# An antibody Fv against a TfoX N-terminal domain-containing protein

The target was a TfoX N-terminal domain-containing protein from Asticcacaulis: MAYSDVTAMKVRDALGAVDISEKQMMGGLVFLINGNMTVSIKTLKTGVEQFMFRPGKDREDEALTIPGTRPMIHGGRRMTGFLFIDADDCDDVAFTQLLTMSRGFALLLPPK

The starting Fv, with VH and VL each numbered sequentially, was: VH: EVQLVESGGGLIQPGGSLRLSCVVSGFTVSDYFLSWIRQAPGKGLEWVSVILLGNSTKYADSVKGRFTISRDSSQNTLYLQMNSLRAEDTAVYYCARLAKEKMAWGQGTLVTVSS VL: DIQMTQSPSPLSASVGDRVTITCQASQDIRNRLNWYQQKPGKAPKLLIHDASSLAAGVPSRFSGSGSGTDFTFTISSLQPEDIATYYCQQTRSYSFTFGGGTKVEIK

In silico complex, binder last:
């Protein structure tokens, strides 16, 4: 499992008083709101730190206009509603925008 | 149907002020990233400003300190307040809803800054 | 700000010709480049996003390629309705800089 403790603290602080759980999975740390994946952090084998955000299908097209974002493609298939951004590309503006979208989407989902 | 309609362009003297409006329909103005882009007569496109969620804003250096982007959710309208206008601000001003694939533009409004 | 240098400007070609327009960024923008078509008196229309991805409803004769600093836009067989000015735009940073444009005309 590889993720930055400093980055994890930043995500915890930004998610605030929302009912949050954390799971180590997918090689990193996943943050969930009411059991729904919201954001994850991972340090790749290359040393590159990466966020995955879940703005959801309806906001993905807009979220991908944020500089540095990339669509999530897994095994040649696009996973709609998800996107990646490297931490080096994710300044405070991008982080706040993507987290706001992802938190908002997770809160619309039924609890798991 | 997504639509954006600009208005408020016109003739103004240098040093004057003007507020452009962009009335949107088919979406809520506060829920999307919105931008102003301008085009001087016979010239290319120039990005002016963007407003993001939570009213976070960015401006081109050429307009920073003189122009203010804002929006009013009750009127579903995006604004560009233009102060200290100069001849080089003469352009057709477009508003746009930013999207990777489904970007939408208005038809523009002409601002002419001349004595 | 990232500068975008676009060439040629202008460009004359015959119907049926292959048209190529290039765009060069002042620094690495990965694939974060859009291409727009603008006809006189109209707002720009997005043709290509992320260097090579065709926007919905755009004819397949339009294509784009490149990454990093050097990008190419191609019309494989110029049609009369393709007479327009074409712009590149970087989306790697918030300055969202446009190229100077290439006016495509029929000979």
């Amino acid at each position: 499992m590889a993720y930055s403790d400093v980055t994890a603290m930043k995500v915890r602080d930004a998610l605030g008083a929302v009912d949050i759980s954390e799971k180590q999975m997918m090689g990193g740390l996943v943050f969930l709101i009411n059991g729904n994946m919201t954001v994850s952090i991972k340090t790749l084998k290359t040393g590159v730190e990466q966020f995955m955000f879940r703005p959801g299908k309806d906001r993905e097209d807009e979220a991908l206009t944020i500089p540095g974002t990339r669509p999530m493609i897994h095994g040649g298939r696009r996973m709609t509603g998800f996107l990646f951004i490297d931490a080096d590309d994710c300044d405070d503006v991008a982080f706040t925008q993507l987290l706001t979208m992802s938190r908002g989407f997770a809160l619309l989902l039924p609890p798991k | 149907e997504v639509q954006l309609v600009e208005s408020g362009g016109g003739l103004i003297q240098p040093g004057g002020s003007l507020r452009l409006s962009c009335v949107v329909s088919g979406f809520t103005v506060s829920d999307y990233f919105l931008s102003w882009i301008r085009q001087a007569p016979g010239k290319g496109l120039e990005w002016v400003s963007v407003i993001l969620l939570g009213n976070s804003t960015k401006y081109a250096d050429s307009v920073k300190g003189r122009f203010t982007i804002s929006r009013d959710s009750s009127q579903n309208t995006l604004y560009l307040q233009m102060n200290s206008l100069r001849a080089e601000d003469t352009a057709v001003y477009y508003c746009a809803r930013l999207a990777k694939e489904k970007m939408a533009w208005g038809q523009g409004t002409l601002v002419t800054v001349s004595s | 700000d990232i500068q975008m240098t676009q060439s040629p400007s202008p460009l004359s070609a015959s119907v049926g010709d292959r048209v190529t327009i290039t765009c060069q960024a002042s620094q690495d923008i990965r694939n974060r480049l859009n291409w727009y078509q603008q006809k006189p008196g109209k707002a720009p229309k997005l043709l290509i996003h992320d260097a090579s991805s065709l926007a919905a409803g755009v004819p397949s004769r339009f294509s784009g390629s490149g990454s990093g600093t050097d990008f190419t836009f191609t019309i494989s067989s110029l049609q009369p309705e393709d007479i327009a000015t074409y712009y590149c735009q970087q989306t790697r940073s918030y300055s969202f800089t446009f190229g100077g444009g290439t006016k495509v005309e029929i000979k």

All structures here were computed, and every verdict on binding is a prediction drawn from a modelled interface rather than a measurement.

## The VH loops

The first variant changed VH alanine 99 to glycine, in CDR-H3. The predicted affinity conferred by this replacement exceeded that of the starting design. Ala99 had rested against Asp61, on a target helix, whereas Gly99 only grazed Asp61 and Thr65. A methyl group offers a carboxylate no hydrogen bond and can shield it from water, so removing it may have relieved an unfavorable contact. This variant became the incumbent, the design on which further replacements were made.

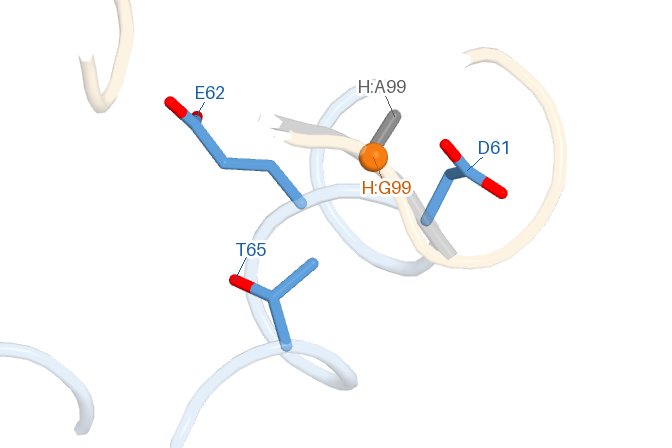
VH alanine 99 to glycine near target Asp61, Glu62 and Thr65, with the old side chain in gray, the new in orange and target residues in blue. Throughout, dashed lines are the polar contacts of just the one model drawn; the text follows the consensus of the predictions, so the two can differ.

The next variant changed VH asparagine 55 to aspartate, in CDR-H2. Versus the incumbent, it was predicted to bind about equally well. Neither residue made a lasting contact with the target, so the added charge had no obvious partner to attract or repel. Elsewhere, a close approach between two acids, VH Glu101 and target Asp61, disappeared without evident benefit. Asn55 was kept.

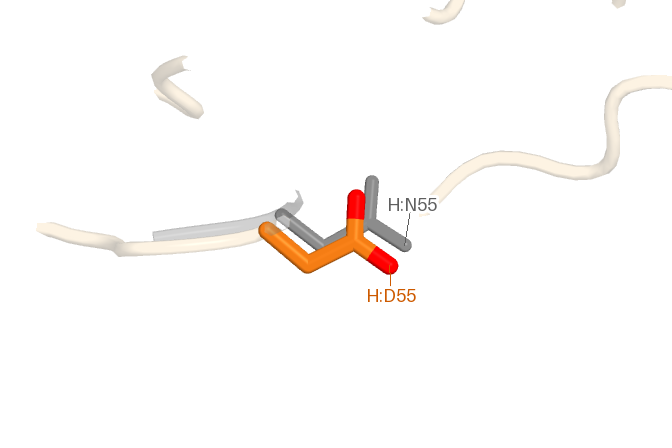
VH asparagine 55 to aspartate, with no target residue near enough to be drawn.

Swapped into the incumbent, the change of VH phenylalanine 33 to tyrosine severely impaired predicted binding. Phe33, in CDR-H1, had packed against target Glu62, Ile66, Gln97 and Met101 while making a backbone hydrogen bond to Glu62. The tyrosine variant could not be placed reliably on the target, so its contacts were unknown. Tyrosine differs only by a hydroxyl, and one plausible reading is that this snug site had neither room nor a hydrogen-bonding partner for it. Phe33 stayed.

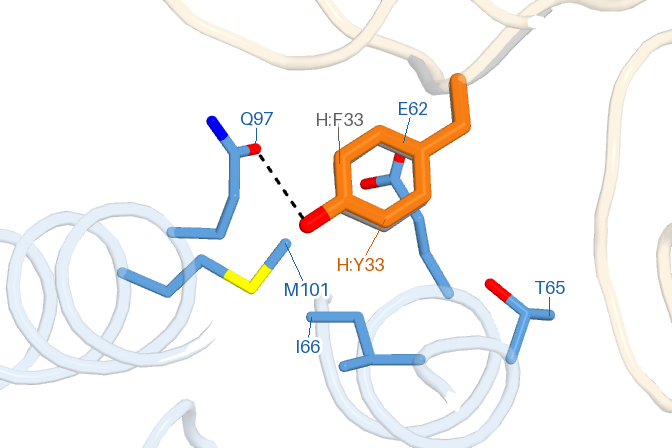
VH phenylalanine 33 to tyrosine, shown with target Glu62, Thr65, Ile66, Gln97 and Met101.

The predicted affinity conferred by VH leucine 53 to methionine roughly equaled that of the incumbent. Leu53, in CDR-H2, lay against target Gln97 and Met101 and made a backbone hydrogen bond to Gln97. Methionine preserved all of this and also reached Thr100. Either hydrophobic side chain seemed able to cover this stretch of helix, and the extra reach may have been offset by the cost of ordering a more flexible residue. The incumbent kept leucine.

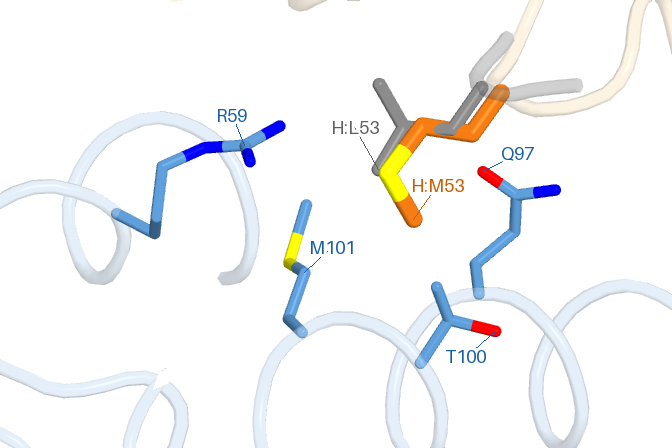
VH leucine 53 to methionine beside target Arg59, Gln97, Thr100 and Met101.

## CDR-L3 near target Pro67

Versus the incumbent, the variant changing VL tyrosine 94 to phenylalanine was predicted to bind about as well. Both rings packed against Pro67, in a target loop. Aromatic faces commonly pair well with the ring of proline, and the result suggested that the tyrosine hydroxyl contributed little. The replacement was not carried forward.

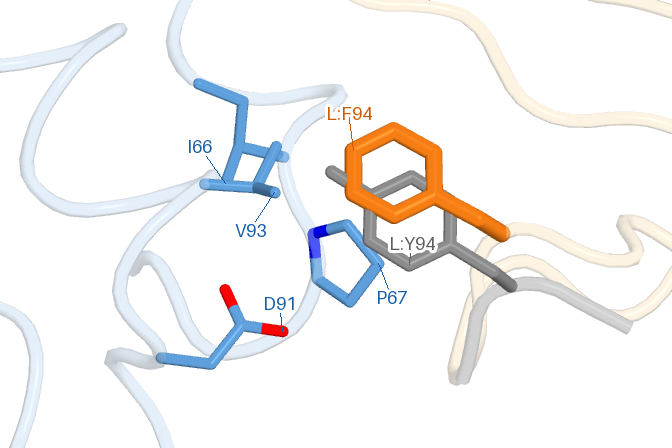
VL tyrosine 94 to phenylalanine among target Ile66, Pro67, Asp91 and Val93.

Introduced at the same position, VL tyrosine 94 to lysine sharply weakened modelled binding. Lysine formed a salt bridge with target Asp91 but gave up the packing on Pro67, and VL Arg32 lost its hydrogen bond to target Thr69. A salt bridge on a protein surface often yields little, because both charges must shed water to form it. Here it apparently could not make up for the missing ring, and the variant was dropped.

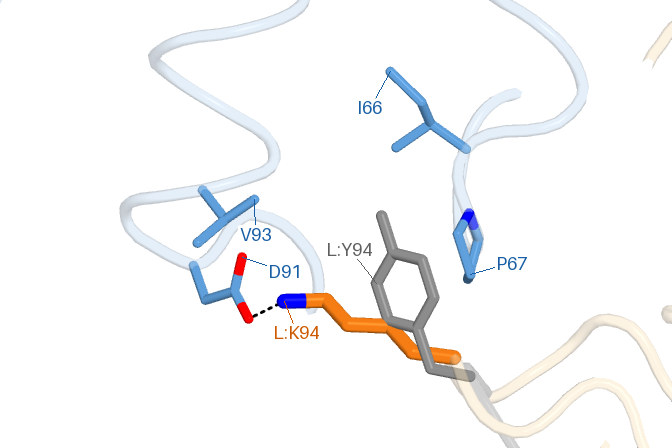
VL tyrosine 94 to lysine, shown with target Ile66, Pro67, Asp91 and Val93.

## Contacts with target Gln97 and Asp89

The affinity predicted for VH leucine 52 to glutamate trailed that of the incumbent. Leu52, in CDR-H2, had packed against target Gln97, and glutamate hydrogen-bonded to that residue instead. Placing a carboxylate against a neutral partner probably cost more in lost hydration and packing than the bond returned.

Contacts also shifted farther away. VL Arg30 gained a salt bridge with target Asp86, VH Lys100 stopped packing on target Asp61, and VH Glu101 lost both its salt bridge with target Arg78 and its proximity to Asp61. Leu52 was retained.

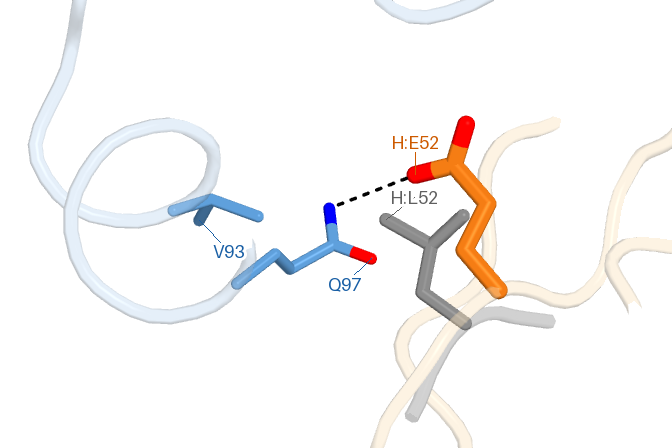
VH leucine 52 to glutamate next to target Val93 and Gln97.

Versus the incumbent, VL arginine 92 to glutamine gave weaker predicted binding. Arg92, in CDR-L3, had formed a salt bridge with target Asp89, whereas the shorter, neutral glutamine merely brushed Pro67. The positive charge likely suited this acidic spot, which VL Arg30 also engaged. Unlike the lysine at VL 94, this arginine supplied its salt bridge without taking the place of an aromatic contact. It remained in the design.

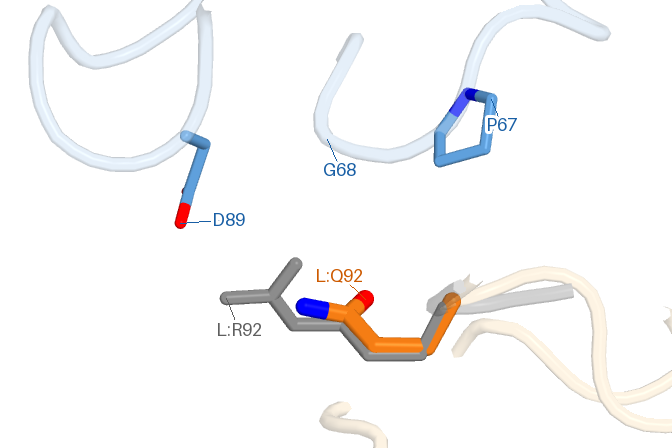
VL arginine 92 to glutamine near target Pro67, Gly68 and Asp89.

Swapped into the incumbent, VH leucine 52 to valine left predicted binding essentially unaltered. Valine still packed against target Gln97, so a smaller nonpolar side chain seemed sufficient. The distant contacts of VL Arg30, VH Lys100 and VH Glu101 shifted just as they had with glutamate at this position. That comparison was informative: since the same shifts accompanied a neutral outcome, glutamate's penalty more likely arose at position 52 itself. Valine was not adopted.

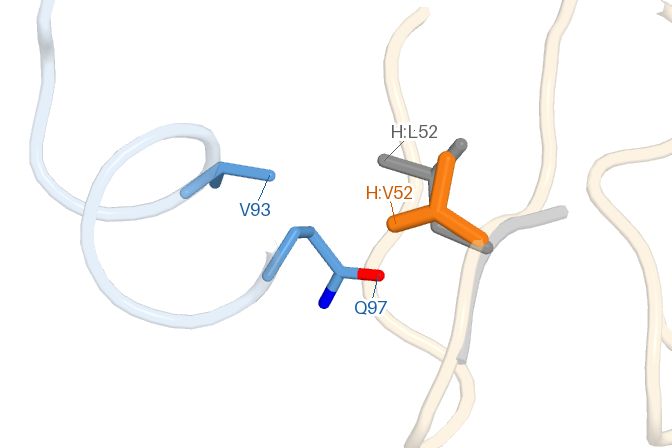
VH leucine 52 to valine next to target Val93 and Gln97.

## CDR-H3 and CDR-H2 along the target helices

The predicted affinity conferred by VH glycine 99 to serine about matched that of the incumbent. Where glycine had hardly touched the target, serine made a hydrogen bond to Asp61. Among several surrounding shifts, VH Lys100 came to pack on target Thr65 and VH Glu101 on Asp61, while Glu101 lost its salt bridge with target Arg78 and VH Leu53 its packing on target Gln97.

Serine is larger than alanine, so size alone could not explain the earlier gain from glycine. The results fit better with Asp61 favoring either a hydrogen-bond donor or open space over a bare methyl group. Gly99 stayed.

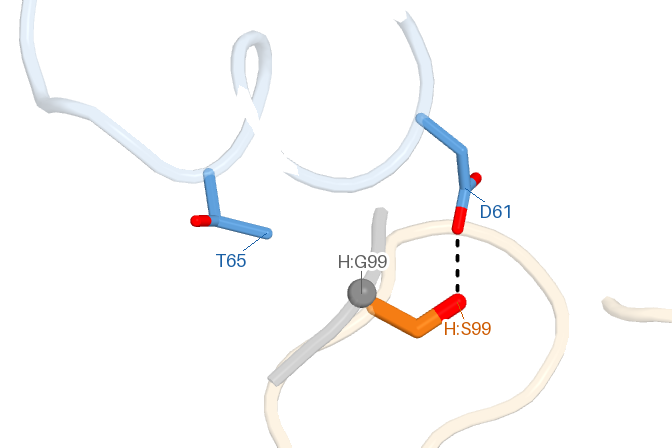
VH glycine 99 to serine beside target Asp61 and Thr65.

Versus the incumbent, VH glutamate 101 to tyrosine was expected to bind similarly. Glu101, in CDR-H3, had a mixed environment, with a salt bridge to target Arg78 but a like charge nearby in Asp61. Tyrosine removed both the attraction and the repulsion, packed against Asp61, Leu64 and Arg78, and kept the backbone hydrogen bond to Asp61.

VL Arg32 also shifted, trading a hydrogen bond to the backbone of target Leu64 for one to Gly68 and coming close to the like charge of target Arg70. The gains and losses appeared to cancel, and glutamate was kept.

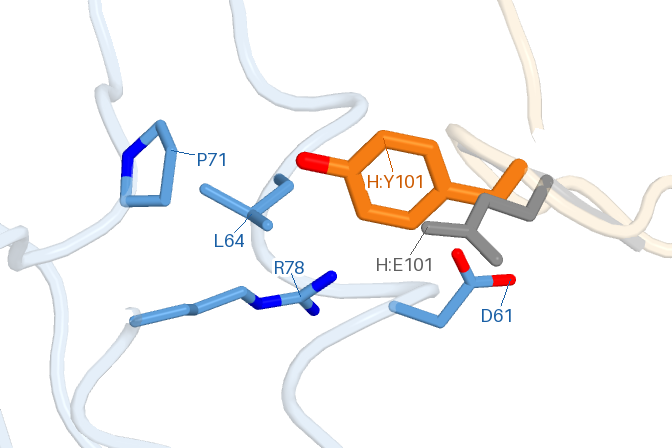
VH glutamate 101 to tyrosine among target Asp61, Leu64, Pro71 and Arg78.

Placed in the incumbent, VH leucine 53 to threonine impaired predicted binding. Threonine kept the backbone hydrogen bond to target Gln97 and added a side-chain one, but it no longer packed against Gln97 or Met101. The distant shifts were those already seen with the tolerated valine at VH 52, which made them an unlikely cause. Since methionine had served as well as leucine, position 53 appeared to need a hydrophobic side chain long enough to reach target Met101. Threonine was set aside.

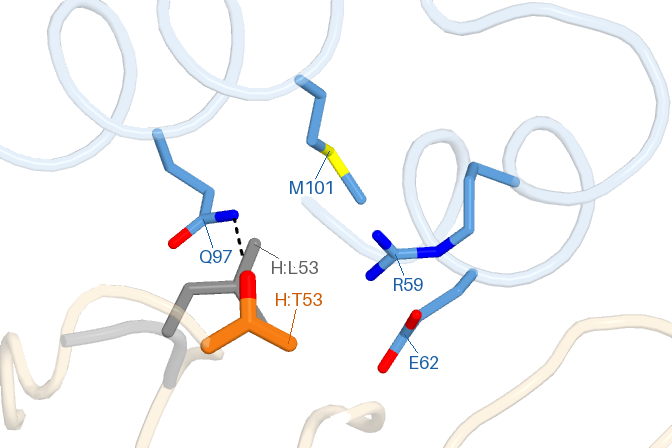
VH leucine 53 to threonine, shown with target Arg59, Glu62, Gln97 and Met101.

The modelled affinity conferred by VH leucine 98 to isoleucine fell below that of the incumbent. Both isomers packed against target Thr65 from CDR-H3, so the contacts did not explain the difference. Isoleucine branches closer to the backbone and might have disturbed the loop, though that was only conjecture. Leu98 was retained.

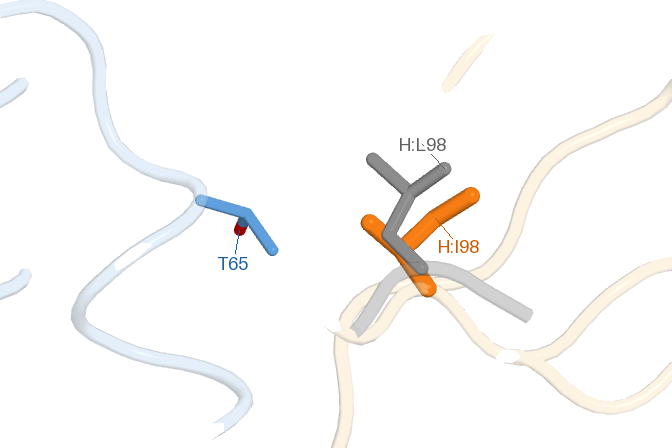
VH leucine 98 to isoleucine against target Thr65.

## CDR-L3 and the surface around Pro67

Versus the incumbent, VL tyrosine 94 to valine was predicted to bind less well. Tyrosine had lain against target Pro67, which the short valine scarcely reached. Together with the tolerance for phenylalanine, this suggested that hydrophobic character was not enough and that the position needed the reach and broad face of a ring. Valine was not kept.

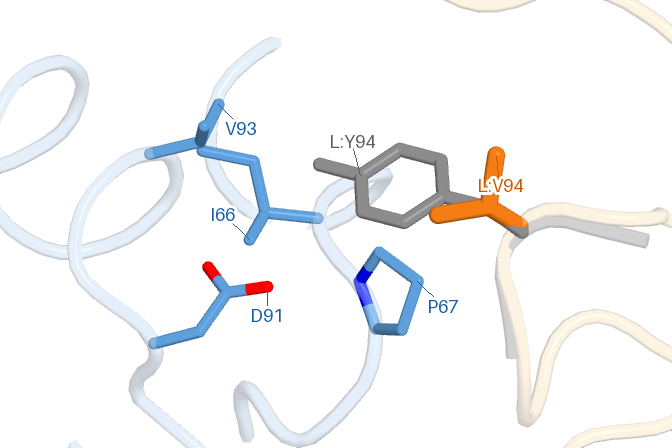
VL tyrosine 94 to valine near target Ile66, Pro67, Asp91 and Val93.

Swapped into the incumbent, VL tyrosine 94 to tryptophan boosted predicted binding. Tryptophan kept the packing on target Pro67, extended it to Ile66, Val93 and Ala94, and formed a hydrogen bond to Asp91. The larger indole seemed to cover a nonpolar patch that tyrosine had only partly used, and its ring NH is a natural donor for a carboxylate. Lysine had also reached Asp91, but tryptophan did so without sacrificing packing. This variant became the incumbent.

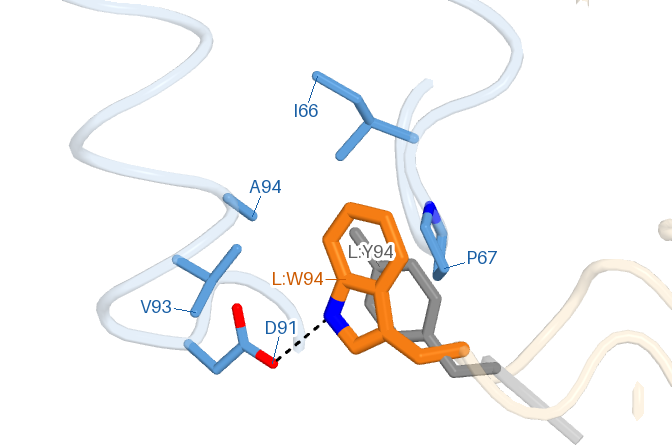
VL tyrosine 94 to tryptophan among target Ile66, Pro67, Asp91, Val93 and Ala94.

## The resulting Fv and its interface

The best design overall carried VH alanine 99 to glycine and VL tyrosine 94 to tryptophan. It was predicted to bind far better than the starting Fv, and its interface was modelled with confidence.

Its sequence was: VH: EVQLVESGGGLIQPGGSLRLSCVVSGFTVSDYFLSWIRQAPGKGLEWVSVILLGNSTKYADSVKGRFTISRDSSQNTLYLQMNSLRAEDTAVYYCARLGKEKMAWGQGTLVTVSS VL: DIQMTQSPSPLSASVGDRVTITCQASQDIRNRLNWYQQKPGKAPKLLIHDASSLAAGVPSRFSGSGSGTDFTFTISSLQPEDIATYYCQQTRSWSFTFGGGTKVEIK

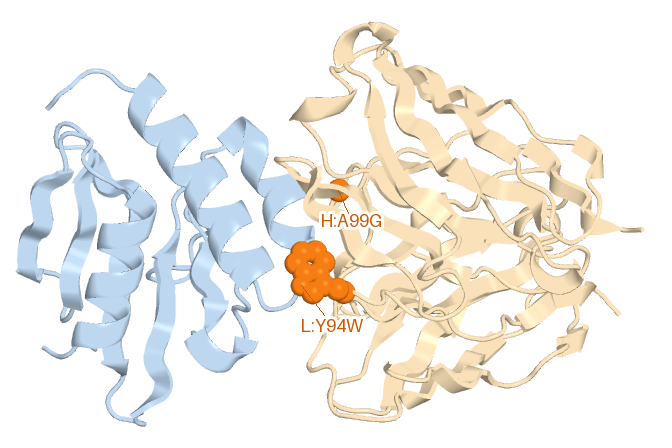
The whole final complex, with the target in pale blue, the Fv in pale orange and the side chains that differ from the start as orange spheres.

The predictions favored well-fitted nonpolar side chains on the target's helices and the adjoining loop. VL 94 did best with a large aromatic spanning target Ile66, Pro67, Val93 and Ala94 and donating a hydrogen bond to Asp91. VH 33 favored phenylalanine among target Glu62, Ile66, Gln97 and Met101. VH 53 accepted leucine or methionine against Gln97 and Met101, VH 52 accepted leucine or valine, and VH 98 preferred leucine to its isomer.

Polar contacts framed this packing. VH residues 100 to 102 held target Asp61 through backbone hydrogen bonds, with glycine or serine favored at VH 99 and some latitude in the side chain at VH 101. Arginine at VL 92 was favored opposite target Asp89. VL Arg30 also paired with Asp89, and VL Arg32 bonded to the target backbone at Leu64 to Ile66 and at Thr69, though neither arginine was tested by replacement.

The predictions argued against a hydroxyl on VH Phe33, a methyl group against target Asp61, a short side chain at VL 94 and the loss of charge at VL 92. Most consistently, they disfavored giving up packing to gain a hydrogen bond or salt bridge, as happened at VH 52, VH 53 and VL 94.